# Fitting a minibinder to a Caenorhabditis MSP domain

A surface that mixes greasy side chains, charges and exposed backbone poses a chemical problem: a partner must cover the nonpolar parts while replacing the water it strips from the polar ones. Here that surface belonged to an MSP domain-containing protein from Caenorhabditis, and the partner was a 90-residue minibinder. All structures and effects described here were computed, not measured.

Target sequence: MSLTVEPASCTIPANGGSSNLKILNSGTDKLIFKIKSSNNKDYRIQPVFGNVDPSESKEVTVIRLSGLPKEDKIVIHFDTAPVDASDASTAFATVTTAGTFTIPMSAT

Starting binder: SIMLKKFIEALEKLKKKLPKKFAIEIDEDEYYVIGVYFVDGKNIDQYNIYIPKDASNEEIRKAIKEVVDFFNKFSDELKELLKKLEAVEN

Predicted complex (target, then binder):
């Protein structure tokens, strides 16, 4: 189970801007993920919940609303997706026990 | 607020009754972050709603409408389930 995210850190204008993250699944299992922010006042993330197939990547848009310069973080929680899930709630229900990936966010 | 409490409770109840292709995920920190989604094979439609815990009733009514509109976009069969969610805005 192997998940990486690029870039490893981000700088974004404090008065507003957008940036993209790329979640890469280099493993052999489908992964589910949930993305948390330490600053939900100023950041909007899309998608917040999702999945990524083996050898695929997923683009995540990070939008910063206007706010004061601040150091924050975005944390991607991930786990293996249920095999043969026919239920959408099962496909996105279990997140947070297998791993995390943290991205420092600097707004200047 | 009382309306926000009722909204989250209604979402939790709806989450448990949704057909298999639909889901709601709620993450709570300083904000409620609500994901609603529809899965059809490999196709996933998702919408995310951010609600501060001090949200006004108007912000909550807007969020209710966004959830209702999302689910109605994909199915006529959810109308009855959605009525309890819509009732929160009163």
């Amino acid at each position: 189970m192997s998940l990486t995210v690029e870039p490893a850190s981000c700088t974004i204008p404090a008065n507003g801007g957008s940036s993209n993250l790329k979640i890469l699944n280099s493993g052999t299992d489908k992964l589910i993920f949930k993305i948390k922010s330490s600053n939900n006042k100023d950041y909007r993330i899309q998608p917040v919940f999702g999945n990524v197939d083996p050898s695929e990547s997923k683009e995540v848009t990070v939008i910063r609303l206007s706010g004061l310069p601040k150091e924050d973080k975005i944390v991607i929680h991930f786990d293996t997706a249920p095999v043969d899930a026919s239920d959408a709630s099962t496909a996105f229900a279990t997140v947070t026990t297998a791993g995390t990936f943290t991205i420092p966010m600097s707004a200047t | 607020s009382i309306m926000l409490k009722k909204f989250i409770e209604a979402l939790e109840k709806l989450k448990k009754k949704l057909p298999k292709k639909f889901a709601i995920e709620i993450d709570e920190d300083e904000y409620y972050v609500i994901g609603v989604y529809f899965v059809d094979g490999k196709n996933i439609d998702q919408y995310n709603i951010y609600i501060p815990k001090d949200a006004s009733n108007e912000e909550i009514r807007k969020a209710i409408k966004e959830v209702v509109d999302f689910f109605n976009k994909f199915s006529d069969e959810l109308k009855e389930l959605l009525k309890k969610l819509e009732a929160v805005e009163n």

Each step altered the parent sequence, meaning the best design up to that point, and was judged against it.

## The binder's strands

Step 1 changed D to N at position 27 and, according to the prediction, made the binder worse at holding the target. In the binder's first strand, D27 had formed salt bridges with target K34 and K36. The similarly sized but neutral N27 kept no steady contact, and the pose shifted, suggesting that the charge mattered.

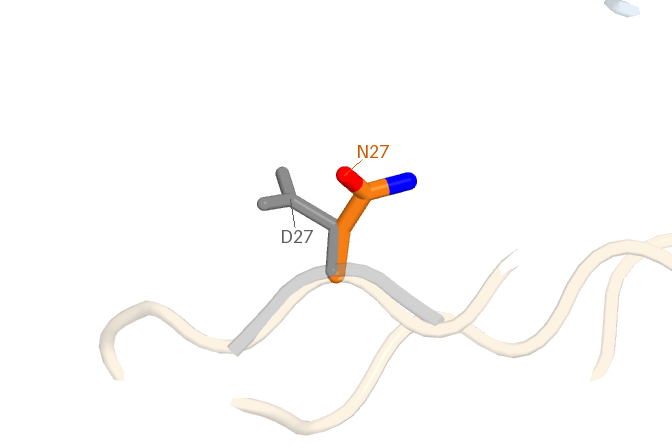
D to N at position 27, with the old binder laid onto the new pose (old side chain gray, new orange; target residues are blue in close-ups, though none is near enough here). Only one of the repeated predictions is pictured each time, with dashes for its possible hydrogen bonds; the text counts only contacts that most of the models share.

With Y to M at position 50 in step 2, the binder ended up with far weaker predicted binding. Y50, in the third strand, had rested against target N40, R44 and V48 and hydrogen-bonded to the backbone of I45. Methionine has neither ring nor hydroxyl, and the variant could not be placed reliably on the target.

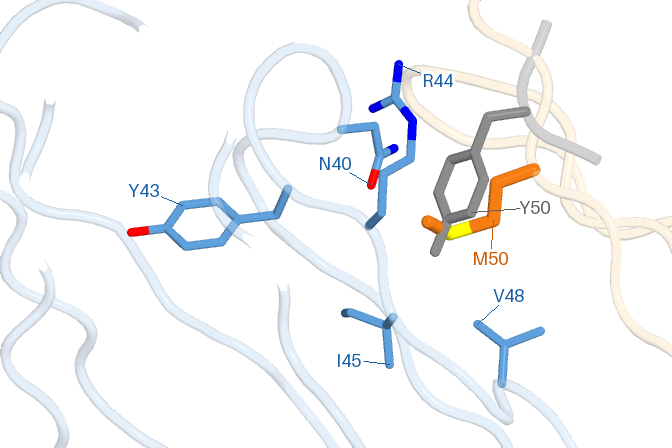
Y to M at position 50, with target N40, Y43, R44, I45 and V48.

Predicted affinity after step 3, E to R at position 25, stood about level with the parent's. Both first-strand side chains lay against target F49 and F92, and arginine also reached A93 and hydrogen-bonded to the backbone of F92 and A93. Those additions may have offset any cost of reversing the charge. The parent was kept.

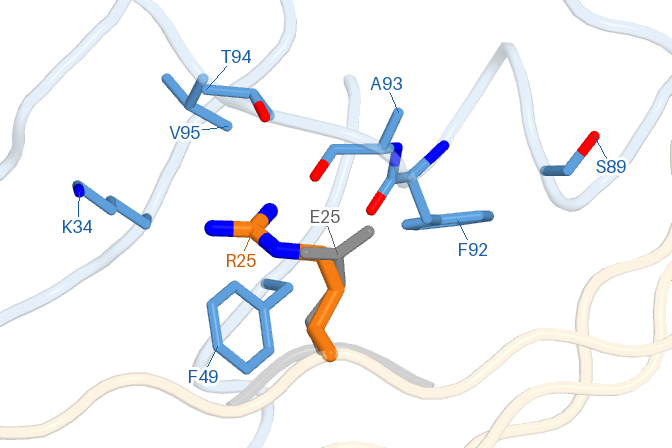
E to R at position 25, with target residues including K34, F49, F92 and A93.

In step 4, N to I at position 48 reinforced the modelled interaction. This third-strand position touched target V48 before and after, but isoleucine probably suited that nonpolar neighbor better than an amide did. Binder D29 also gained a hydrogen bond to target N40, and binder V33 traded target V48 for N40. The variant became the parent sequence.

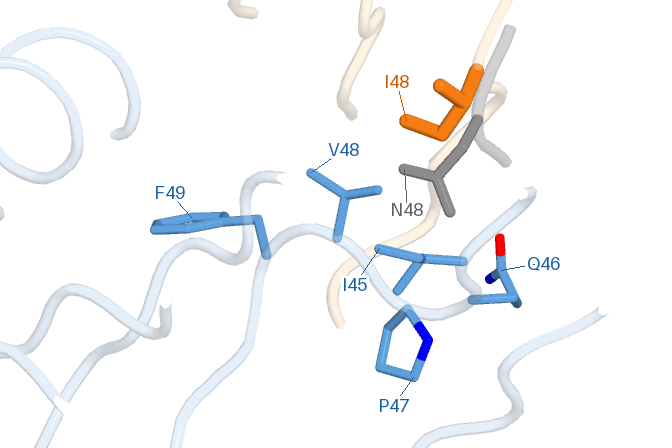
N to I at position 48, with target I45, Q46, P47, V48 and F49.

## The rim and the target's lysines

Step 5, K to D at position 21, was predicted to leave the binder no better or worse at holding the target. The binder's loop lysine had only grazed target A88, and aspartate only grazed S86, so charge probably counted for little here. The substitution was dropped.

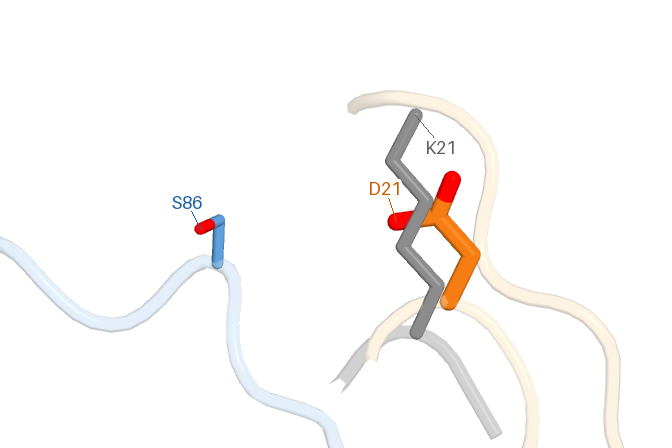
K to D at position 21, beside target S86.

After D to E at position 27 in step 6, the binder was expected to bind about as well as before. D27 in this parent paired with target K34, whereas the longer glutamate also reached K36. Keeping the negative charge apparently sufficed, and the extra reach earned nothing, so D27 stayed.

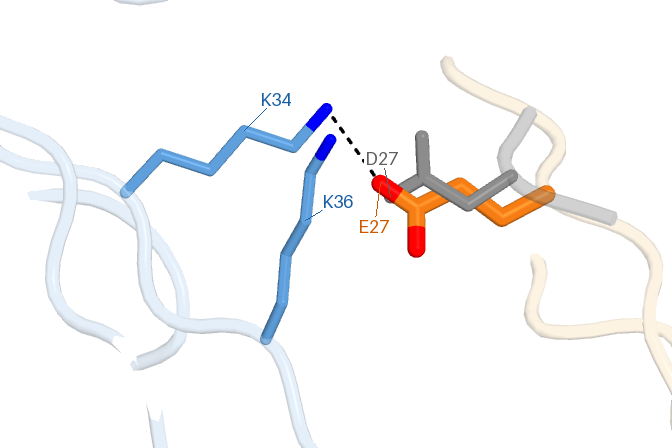
D to E at position 27, with target K34 and K36.

Computed affinity after step 7, D to I at position 27, fell far below the parent's. Isoleucine could not form the salt bridge to target K34 and merely brushed N40, while binder D29 lost its hydrogen bond to N40. A hydrocarbon seemed a poor replacement for the lysine's charged partner.

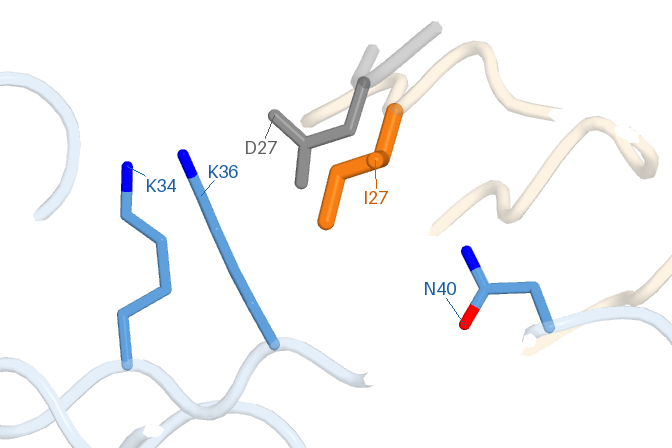
D to I at position 27, with target K34, K36 and N40.

## Loop and strand contacts across the face

Step 8 combined V to A at position 39 with Y to Q at position 50, and the predicted interaction was severely undermined. The binder's loop residue V39 had touched target A88, while Y50 had met N40, R44 and the I45 backbone. No dependable pose emerged. Losing the tyrosine could have been enough, given step 2, but the two effects could not be separated.

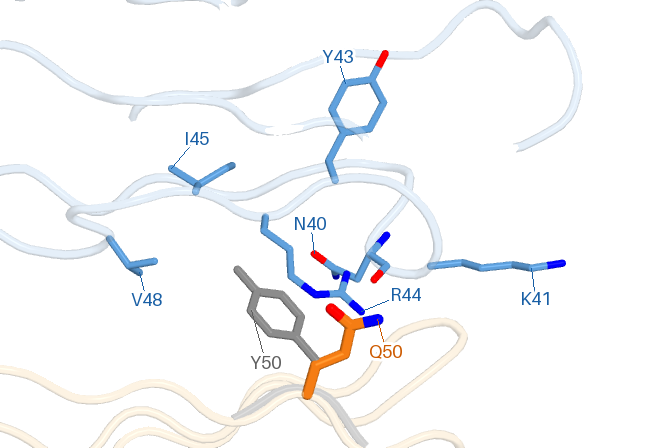
Y to Q at position 50, laid onto the earlier design's pose, with target N40, K41, Y43, R44, I45 and V48.

Step 9 paired D to E at position 27 with I to V at position 49 and, by prediction, left the binder's hold about the same. Glutamate preserved the salt bridge to target K34, and neither residue at third-strand position 49 made steady contact with the target. Neither substitution was retained.

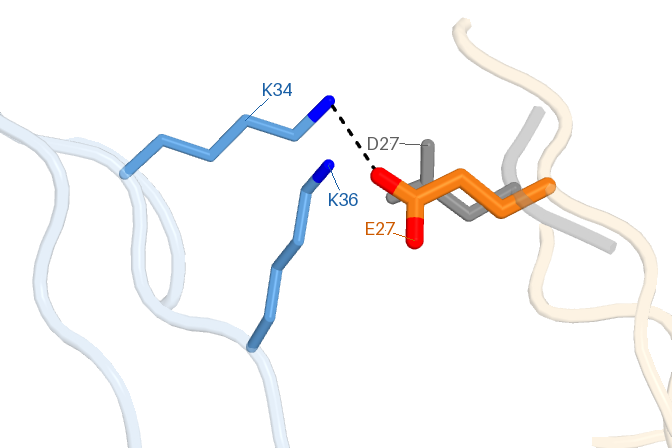
D to E at position 27, with target K34 and K36.

With K to E at position 20 in step 10, the binder again ended up with much the same predicted binding. This binder loop residue hydrogen-bonded to target A88 backbone to backbone in both versions, which probably explains why a charge reversal was tolerated. K20 remained.

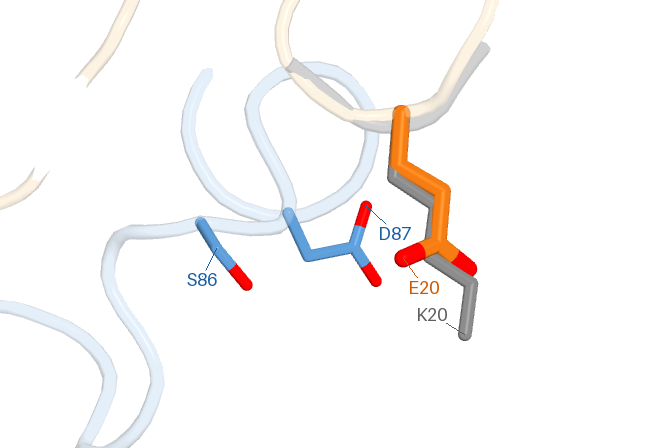
K to E at position 20, with target S86 and D87.

Modelled affinity after step 11, V to M at position 39, rose above the parent's. Valine had touched target A88, and the longer, flexible methionine kept that contact while extending to F49. It plausibly covered more nonpolar surface, and this variant became the parent sequence.

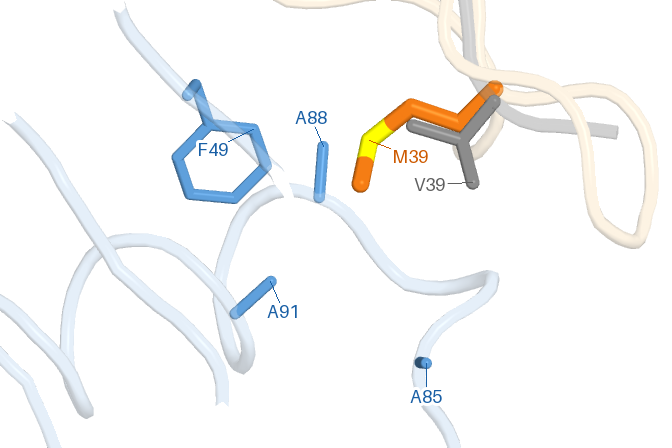
V to M at position 39, with target F49, A85, A88 and A91.

## Beside the target's phenylalanines

In step 12, E to F at position 25 badly undermined the computed interaction. Glutamate had lain against target F92, and the new ring touched both F49 and F92. However, binder A23 exchanged F92 for A88, and binder I44 exchanged F49 and G50 for F92. The rigid ring may have crowded its neighbors, although the contacts alone did not explain so large a loss.

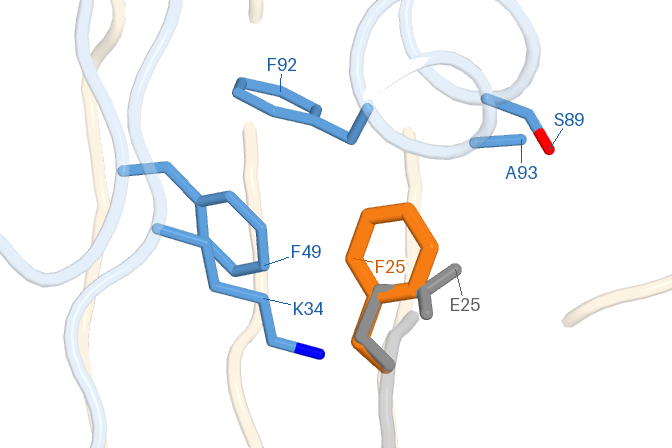
E to F at position 25, with target K34, F49, S89, F92 and A93.

Step 13 joined E to D at position 25 with D to P at position 45, and was predicted to make the binder better at holding the target. D25 stayed against target F92 and added a salt bridge to K34. Loop position 45 made no steady contact either way, though proline may have stiffened the loop. Binder K21 also gained contact with target S86, binder M39 reached F92, and binder K42 paired with E56. Neither substitution could be credited alone, and both entered the parent sequence.

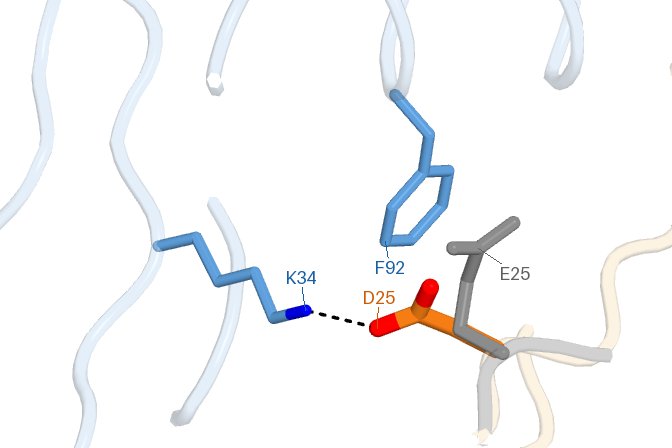
E to D at position 25, with target K34 and F92.

## The polar flanks and the target's backbone

After Y to I at position 31 and Y to F at position 50 in step 14, the binder ended up with far poorer predicted binding. Binder loop residue Y31 had covered target N40 and K41, but isoleucine kept only N40. Y50 had covered N40 and R44, but phenylalanine kept only R44. The pose shifted, and binder D27 lost its bridge to target K34. This polar patch may have favored tyrosines, though neither substitution was tested alone.

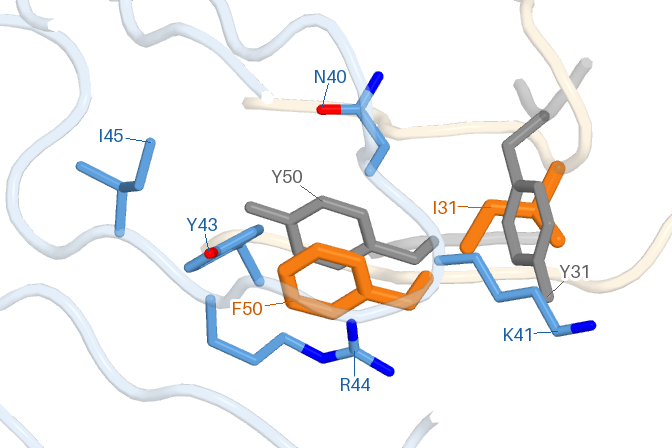
Y to F at position 50 and Y to I at position 31, with target N40, K41, Y43, R44 and I45.

Predicted affinity after step 15, D to L at position 27 with K to R at position 42, stood below the parent's. Leucine gave up the bridge to target K34. The binder's loop lysine had paired with target D53 and E56, whereas arginine, despite its like charge, only skimmed N51 and K58. Binder N43 also lost its hydrogen bond to K58. Either substitution could have contributed.

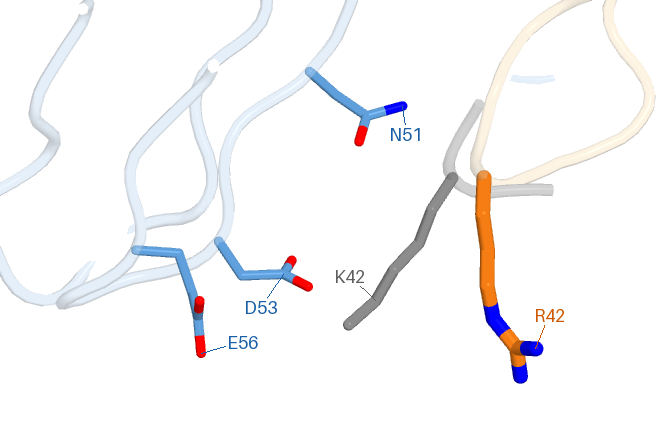
K to R at position 42, with target N51, D53 and E56.

In step 16, Q to L at position 46 severely undermined the modelled interaction. The binder's third-strand Q46 had rested on target P47 and hydrogen-bonded to the backbone of V48 and F49. Leucine's side chain cannot make such bonds, which may be why no credible pose was found.

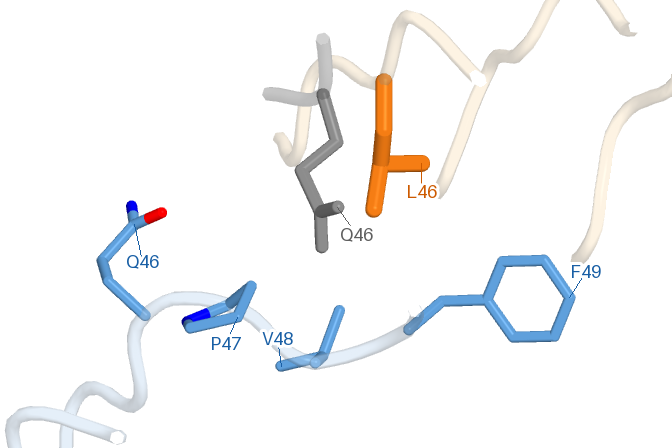
Q to L at binder position 46, with target Q46, P47, V48 and F49.

## What this target wants from a binder

The best design came from step 13, with a confidently modelled interface and far better predicted binding than the start. It carried E to D at position 25, V to M at position 39, D to P at position 45 and N to I at position 48.

Final binder: SIMLKKFIEALEKLKKKLPKKFAIDIDEDEYYVIGVYFMDGKNIPQYIIYIPKDASNEEIRKAIKEVVDFFNKFSDELKELLKKLEAVEN

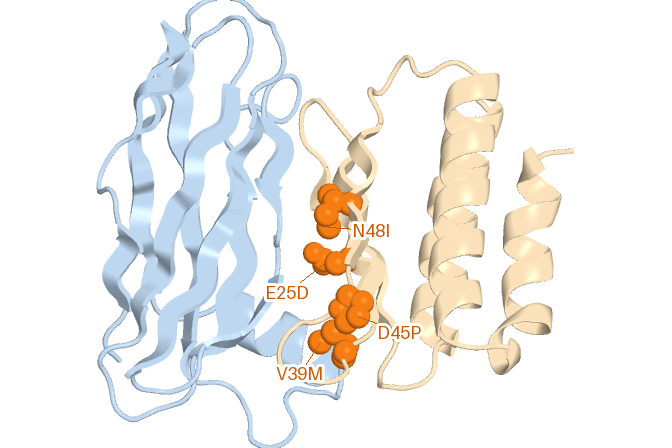
The final complex, with the target pale blue, the binder pale orange and side chains that differ from the start as orange spheres.

The predictions favored nonpolar side chains at two binder positions: isoleucine at 48 against target V48, and methionine at 39 against F49, A88 and F92. They also favored glutamine at 46 for the target's backbone, tyrosine at 50 beside N40 and R44, and an acid at 27 facing K34. Evidence for binder D25, P45, Y31 and K42 was less direct, coming from paired substitutions, while binder positions 20 and 21 tolerated charge reversal.

The computed outcomes argued against neutralizing position 27, replacing Y50, or putting leucine at 46 or phenylalanine at 25. Added nonpolar surface was favored where it met nonpolar target residues without displacing a polar partner or disturbing neighboring contacts.